Researcher: The target is a TMhelix containing protein from an unclassified member of Caudoviricetes, the tailed phages. What kind of surface does the binder cover? Here are the two chains.

Target: MITSRFTPRSFTASGEAPANTAQPSFAPAPTAGNESEVDEGTWTGSPTITFTYQWQLDGIDIIGATAKTILVIAGMIGQALRCVVRATNSFGFSIAFTAAVIVTV

Starting binder: SIDRYLDAIDYLPPDSRGLVSYFMLVYNKNKDSMSKEERLRMYDRFRRGFAERGDEVNARFFRALYERLAAQ

Predicted complex (target, then binder):
């Protein structure tokens, strides 16, 4: 019999889709000519969790910018860069976003 | 080969945002396998592509990338 959510022996992690528990980030701050790299943050969920990435400017996908890193180019200056992180296992997926950071020189 | 990717630029729409997206695709696909000469050709072709589109900010940026790499 499945016990209520108030039971101290509640089932954990096993058979669970990924869930984000610490927000992703990226570093260094985005400056033209340099690469920034995402840190996925922390996630719960059944092993094995794999990640995919999509970089965005002002909330719009940069088509093709799907690596963990991005080379920041001058035309991006003044726009807000963020990365969408998608975590996937055999039980499902979920997404989380980095904070958006303004690209500078 | 990087050159097939670069040749396709001739057929892209004339907008700068689309060329930025295409650069990201080409760069991310090839960055760990390109020779110096391939990188130079890539920077030069994208420089020309941005110049053709009137995007002088990116054109000057790619010229600087080219010159920096060529000096190494």
């Amino acid at each position: 019999m499945i016990t209520s959510r108030f039971t101290p022996r509640s089932f954990t992690a096993s058979g669970e889709a990924p869930a984000n528990t610490a927000q992703p980030s990226f570093a260094p701050a985005p400056t033209a000519g340099n690469e920034s790299e995402v840190d996925e943050g922390t996630w719960t969920g059944s092993p094995t969790i794999t990640f995919t990435y999509q970089w965005q400017l002002d909330g719009i996908d940069i088509i093709g910018a799907t690596a963990k890193t991005i080379l920041v180019i001058a035309g991006m200056i003044g726009q807000a860069l963020r990365c969408v992180v998608r975590a996937t296992n055999s039980f499902g997926f979920s997404i989380a976003f980095t904070a958006a950071v303004i690209v500078t020189v | 080969s990087i050159d097939r990717y670069l040749d396709a630029i001739d057929y892209l729409p004339p907008d700068s945002r689309g060329l930025v997206s295409y650069f990201m695709l080409v760069y991310n696909k090839n960055k760990d396998s390109m020779s110096k000469e391939e990188r130079l050709r890539m920077y030069d072709r994208f420089r020309r592509g941005f110049a053709e589109r009137g995007d002088e900010v990116n054109a000057r940026f790619f010229r600087a990338l080219y010159e920096r790499l060529a000096a190494q």

Modeller: A largely nonpolar one, with polar points around it. The target offers two stretches of strand, G33 to E35 and T69 to V72, a short helical turn at A74 to M76, and loops including I60 to A67. The binder lays helices 2 and 4 across this. From helix 2, its V20, F23 and M24 reach the target's I73, L71, G64, A65 and I70, while its N28 hydrogen-bonds to the backbone of G64. From helix 4, its F61 covers A32, G33, I73 and A74, V57 sits on A74, and N58 hydrogen-bonds to the backbone of G75. Between them, Y27 bonds to E35 and K31 to T69. All of this, including every verdict on binding, is computed from modelled complexes; nothing here is measured.

Researcher: Take the first candidate: L25R, V57L and Y66R together. L25 only grazes the target's G64, V57 rests on A74, and Y66 has no lasting contact. Could these replacements give the binder a tighter hold on the target?

Modeller: Yes, a tighter hold is predicted, and all three carry forward. R25 now rests on G64, L57 stays on A74, and R66 still touches nothing. The binder's K31 also gains a salt bridge with the target's E35, while F23 lets go of I73. That added charge pairing may help, but the three replacements can't be credited separately.

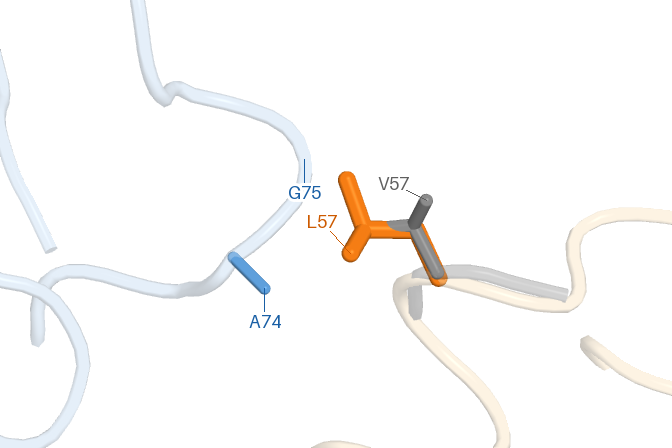
Close-up of V57L beside the target's A74 and G75, with the old side chain in gray, the new one in orange and the target in blue. Only one of the repeated predictions is pictured each time, with dashes for its possible hydrogen bonds; the text counts only contacts that most of the models share.

Researcher: Next, S21I, N28L and N58W on the running best. S21 hydrogen-bonds to the backbone of I63, N28 to that of G64, and N58 to that of G75. Statement: these replacements would impair recognition of the target. True?

Modeller: True; recognition is predicted to be strongly impaired, so the running best stands. The model finds no reliable placement for the new side chains, so their contacts can't be read. A likely reason is that three polar side chains, each with a hydrogen bond, give way to bulkier, mostly greasy ones.

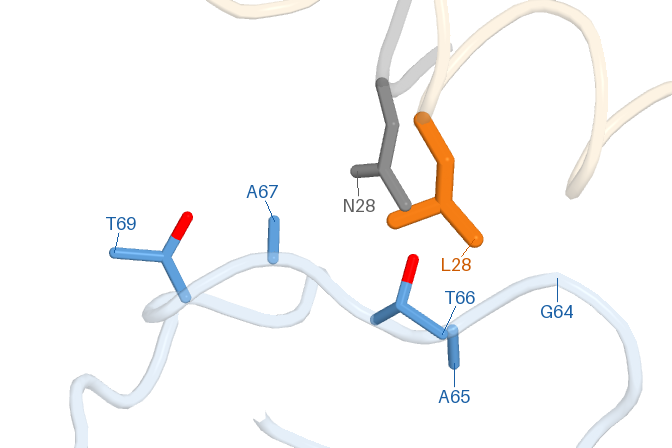
Close-up of N28L near the target's G64, A65, T66, A67 and T69.

Researcher: What happens to binding when the binder carries V20Y, M24E and F61L? V20 sits on I73, M24 spans G64, A65, I70 and I73, and F61 covers A32, G33, I73 and A74.

Modeller: Binding probably deteriorates, and by a wide margin. The candidate is dropped. Its pose is too uncertain to show what the new residues touch. M24E probably hurts by putting a negative charge among mostly nonpolar target residues, though the trial can't separate it from the other two.

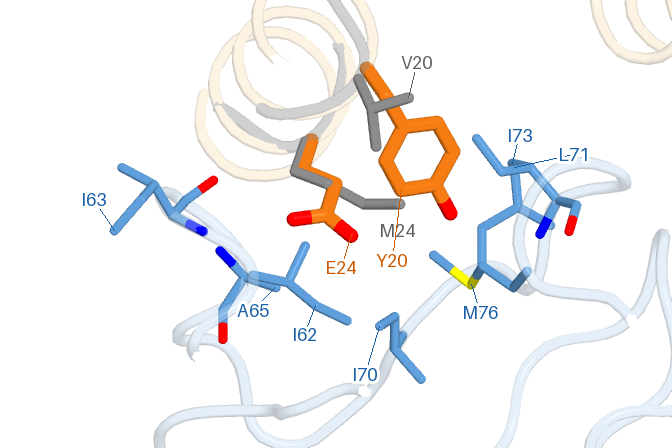
V20Y and M24E laid onto the earlier design's pose, near the target's I62, I63, A65, I70, L71, I73 and M76.

Researcher: Now S21L, M24L and K31E. S21 bonds to the backbone of I63, M24 has the same broad nonpolar contact, and K31 pairs with the target's E35 and bonds to T69. A tighter hold?

Modeller: No, a much looser one is predicted, and the running best is unchanged. Again the modelled interface isn't settled enough to assign new contacts. K31E would set a negative charge against E35, where opposite charges met before. That is a plausible cost, but S21L and M24L may contribute.

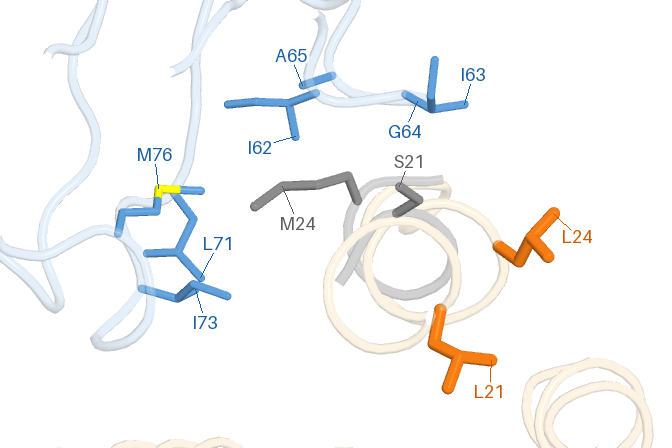
S21L and M24L laid onto the earlier design's pose, near the target's I62, I63, G64, A65, L71, I73 and M76.

Researcher: A single replacement: R17L. R17, on helix 2, makes no lasting contact with the target. Statement: R17L would impair recognition. True?

Modeller: True, and the predicted loss is large, so R17 stays. L17 makes no lasting contact either. Elsewhere the binder even gains contacts, F23 with I73 and M24 with M76. The contacts don't explain this result.

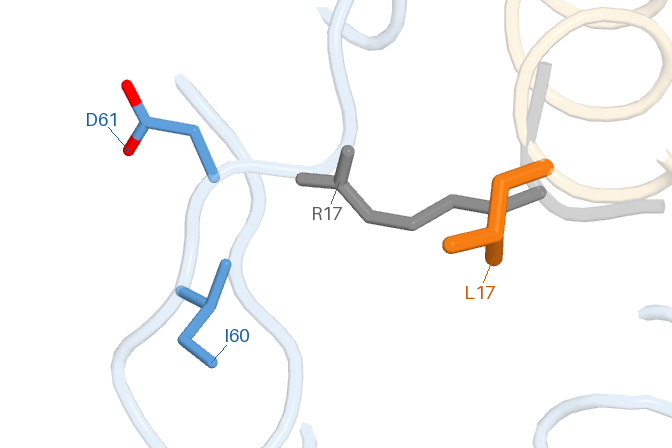
Close-up of R17L near the target's I60 and D61.

Researcher: What happens to binding with P14G, E38D and L57V? P14 and E38 are away from the target, and L57 rests on A74.

Modeller: Binding probably improves, and these three join the running best. G14 and D38 still touch nothing, and V57, back to the starting residue, keeps the contact with A74. The contacts hardly change, so they don't show where the gain comes from or which replacement brings it.

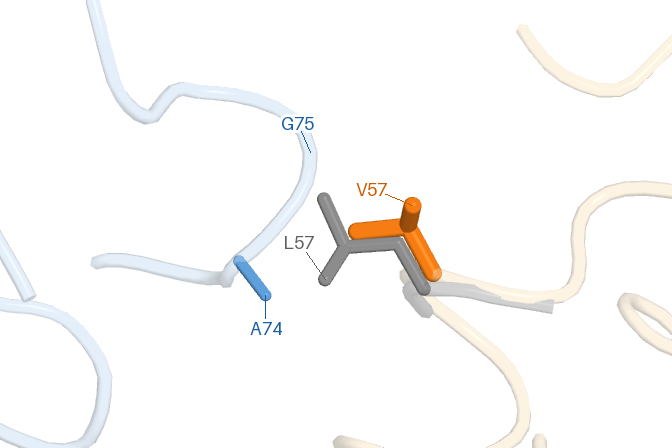
Close-up of L57V beside the target's A74 and G75.

Researcher: Then R17T, R25Y and V57Y. R17 now brushes I60 and D61, R25 rests on G64, and V57 on A74. Could they tighten the hold?

Modeller: No, the hold is predicted to be far looser, and none is kept. The new side chains have no trustworthy position in the model. Tyrosine is much larger than valine, so V57Y may crowd the spot by A74. R17T also removes the arginine whose loss was costly by itself, so the blame stays shared.

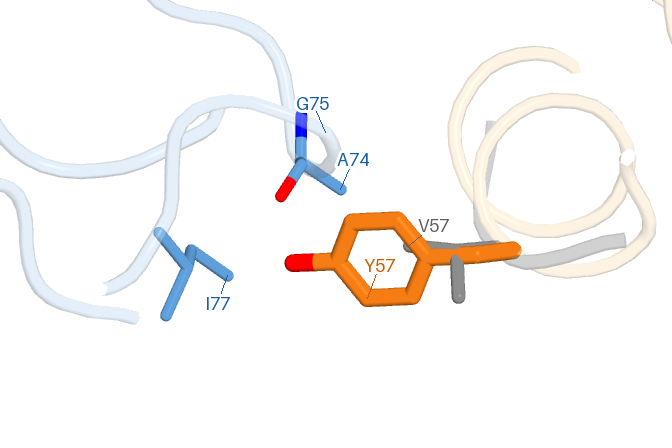
V57Y laid onto the earlier design's pose, near the target's A74, G75 and I77.

Researcher: F61N alone, where F61 covers A32, G33, I73 and A74. Statement: it would impair recognition of the target. True?

Modeller: True, severely so by prediction; F61 stays. The model can't place N61 with confidence. Asparagine is smaller and polar, and it has no aromatic ring to cover those four residues, which probably accounts for the loss.

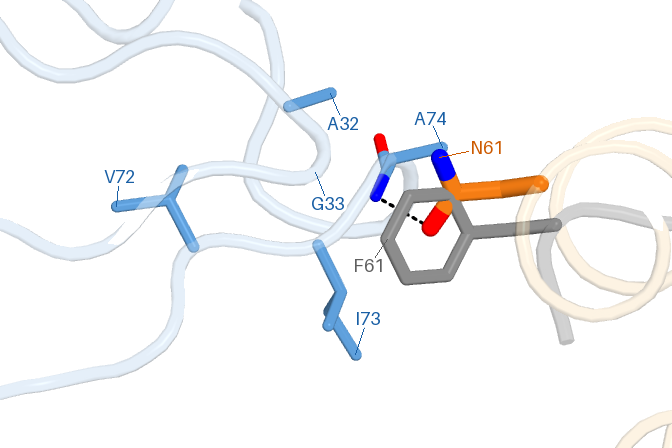
Close-up of F61N near the target's A32, G33, V72, I73 and A74.

Researcher: What happens to binding with M24L, N28F and L69E? M24 covers G64, A65, I70 and I73, N28 bonds to the backbone of G64 and touches A67, and L69 has no lasting contact.

Modeller: Binding probably deteriorates sharply, so the candidate goes no further. No clear set of new contacts emerges. Phenylalanine can't replace the side-chain hydrogen bond of N28, which is a likely part of the cost, but the three replacements aren't separated.

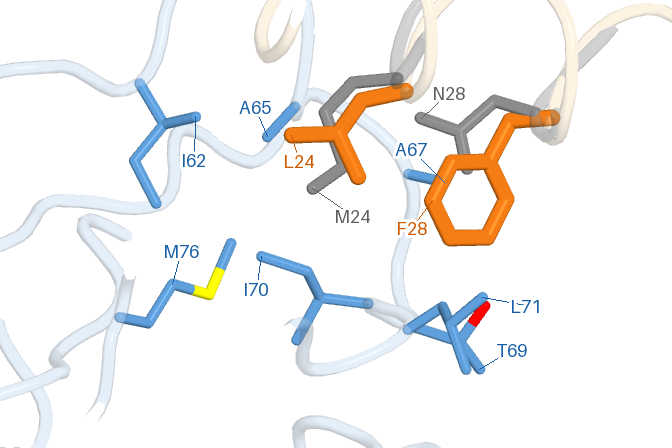
M24L and N28F laid onto the earlier design's pose, near the target's I62, A65, A67, T69, I70, L71 and M76.

Researcher: V57T, R60E and R63E, then. V57 sits on A74; the two arginines, also on helix 4, make no lasting contact. A tighter hold?

Modeller: No, a far looser one is predicted, and the running best stays put. T57 still rests on A74, and E60 and E63 touch nothing. On helix 2, F23 gains I73 and M24 gains M76 but loses G64. Turning two positive charges negative may matter, yet the contacts don't prove it, and V57T can't be excluded.

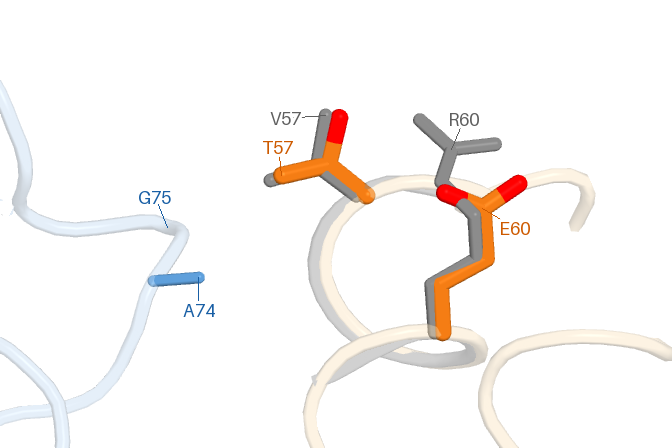
Close-up of V57T and R60E near the target's A74 and G75.

Researcher: Consider M24F, N28D and K29D. M24 and N28 have the contacts already described, and K29 has none that lasts. Statement: these would impair recognition. True?

Modeller: True; recognition is predicted to be worse, though not as drastically as in many other candidates. Nothing is carried forward. F24 keeps all of M24's contacts and adds I62. D28 still touches A67 but loses the hydrogen bond to G64. R25 leaves G64, K31 loses its salt bridge with E35, and F62 leaves I73. Two added negative charges near K31 may weaken its pairing with E35, so the fault need not lie with F24.

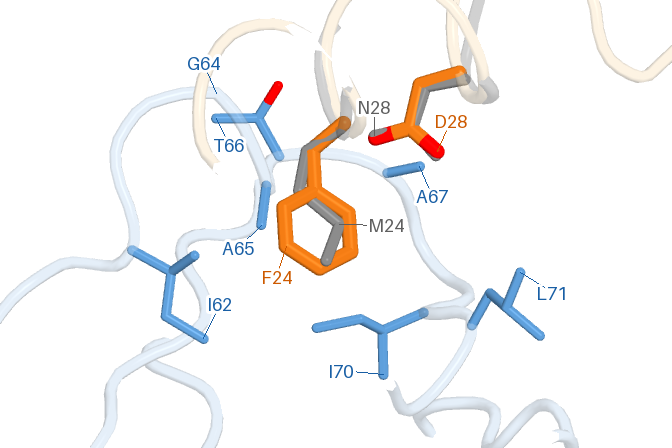
Close-up of M24F and N28D near the target's I62, G64, A65, T66, A67, I70 and L71.

Researcher: What happens to binding with M24R, N28G and F61A, which alter three of the contact residues at once?

Modeller: Binding probably deteriorates heavily, and all three are discarded. The model offers no firm view of the new contacts. N28G and F61A strip away side chains that bond to G64 and cover I73, so lost contact is a fair guess. What M24R does alone can't be told from this.

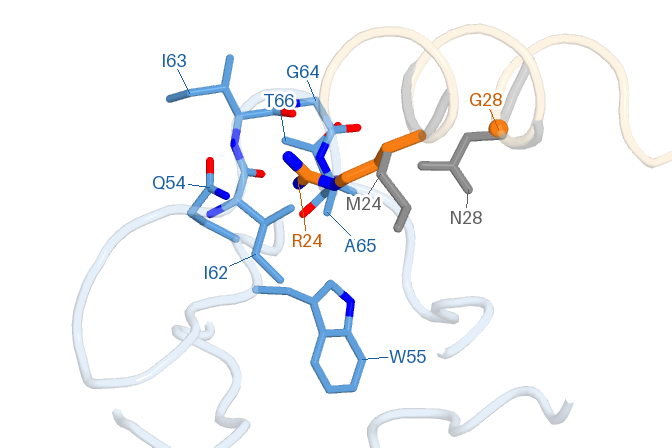
M24R and N28G laid onto the earlier design's pose, near the target's Q54, W55, I62, I63, G64, A65 and T66.

Researcher: S21R, F23Y and F62Y: S21 bonds to the backbone of I63, F23 rests on L71, and F62 on I73. Could they give a tighter hold?

Modeller: No, a much looser hold is predicted, and the running best is kept. The new contacts remain unresolved. S21R swaps a small side chain for a long, charged one beside I63, a probable strain. The two tyrosines add polar groups at greasy contacts, and their share is unknown.

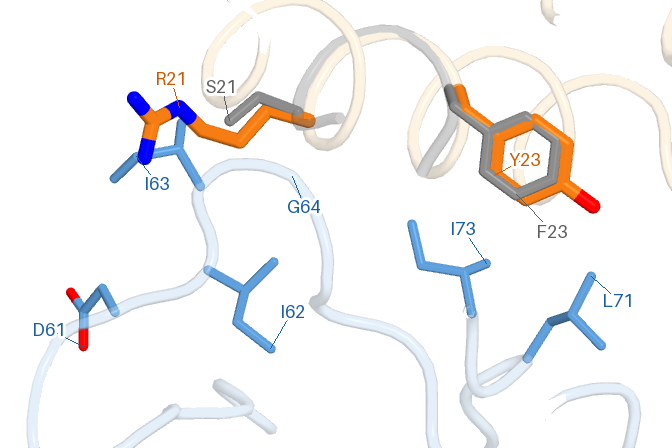
S21R and F23Y laid onto the earlier design's pose, near the target's D61, I62, I63, G64, L71 and I73.

Researcher: S21Y by itself, with S21 still bonded to the backbone of I63. Statement: it would impair recognition. True?

Modeller: True, by a large predicted margin, so S21 remains. Y21 leaves I63 and touches the target's L57 instead. Its neighbours move too: V20 trades I73 for G75, while M24 gives up G64 and A65 and picks up I62. F23 gains I73. Tyrosine is probably too big for serine's place, and the helix's contacts shift around it.

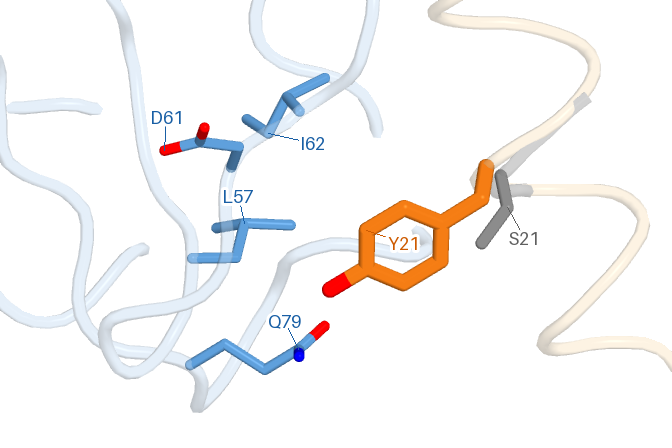
S21Y, with the old binder laid onto the new pose, near the target's L57, D61, I62 and Q79.

Researcher: What happens to binding with M24R alone? M24 touches G64, A65, I70 and I73.

Modeller: Binding probably deteriorates badly, and M24 is retained. R24 has no dependable position in the model. With nothing else changed, the cost belongs to this replacement, likely because it brings a positive charge to a mostly nonpolar site.

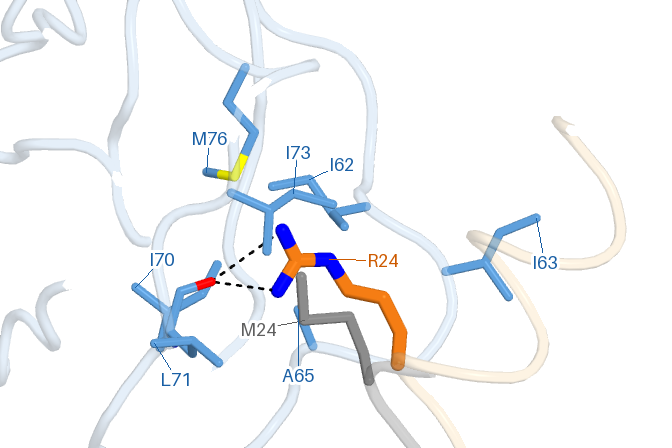
Close-up of M24R near the target's I62, I63, A65, I70, L71, I73 and M76.

Researcher: Same position, M24Y. A tighter hold?

Modeller: Yes, a tighter hold is predicted, and Y24 enters the running best. It touches I62, G64, A65 and I70, and hydrogen-bonds to the backbone of L71. It gives up M24's contact with I73, R25 leaves G64, and Y27 loses some of its contact with E35. Tyrosine probably suits the site because it joins a broad aromatic ring to a polar group, without a charge.

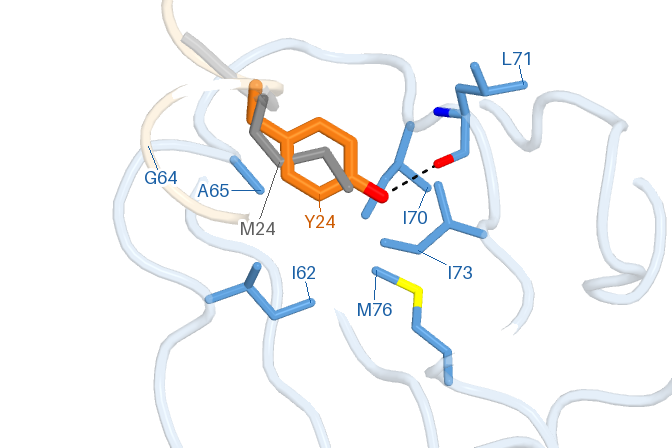
Close-up of M24Y near the target's I62, G64, A65, I70, L71, I73 and M76.

Researcher: And F61M, with F61 still over A32, G33, I73 and A74. Statement: it would impair recognition. True?

Modeller: True; the predicted loss is large, and F61 stays. Yet M61 touches the same four residues, and F23 and Y24 gain I73 while L65 gains G33. Contacts alone don't explain the drop. The missing aromatic ring is a possible reason, one that also fits the other failed replacements here.

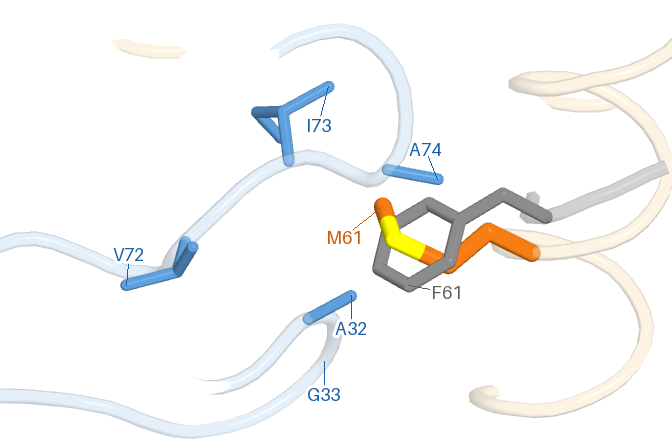
Close-up of F61M near the target's A32, G33, V72, I73 and A74.

Researcher: So which design comes out on top?

Modeller: The one carrying P14G, M24Y, L25R, E38D and Y66R relative to the start, with V57 back as it began. It is predicted to bind far better than the starting design.

Final binder: SIDRYLDAIDYLPGDSRGLVSYFYRVYNKNKDSMSKEDRLRMYDRFRRGFAERGDEVNARFFRALRERLAAQ

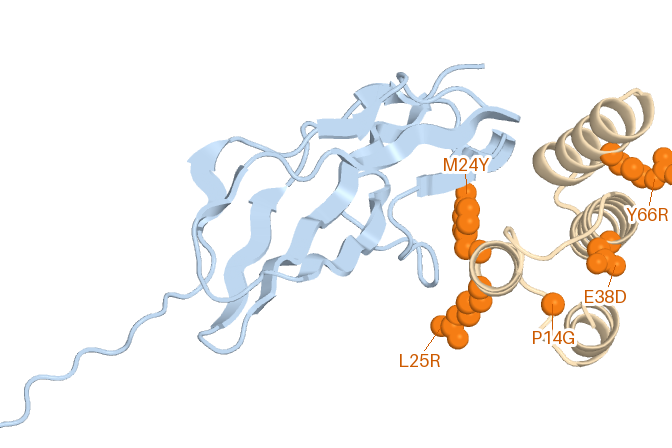
The whole final complex, target in pale blue and binder in pale orange, with the side chains that differ from the start as orange spheres.

Researcher: What does this target want from a binder?

Modeller: The predictions favor a broad, uncharged side chain at position 24, over the target's I62, G64, A65 and I70. Tyrosine is the best seen, and arginine alone is costly. Phenylalanine keeps the contacts, but it was only tried alongside other replacements, as were leucine and glutamate.

Position 61 favors phenylalanine over A32, G33, I73 and A74. Asparagine and methionine each fail alone, and alanine and leucine fail in company.

Position 21 favors small, polar serine, bonded to the backbone of I63. Tyrosine fails alone, and the other larger residues fail in groups. Asparagine at 28 and 58 bonds to the backbones of G64 and G75. Every candidate that replaces either does worse, but never with that change alone, so keeping them is sensible rather than proven.

At 57, valine or leucine fits against A74; tyrosine and threonine appear only in losing groups. A positive charge at 31 suits the target's E35, so a negative one there is best avoided, though that too was tested only in company. Finally, keep R17: losing it is costly in the predictions, for reasons the contacts don't reveal.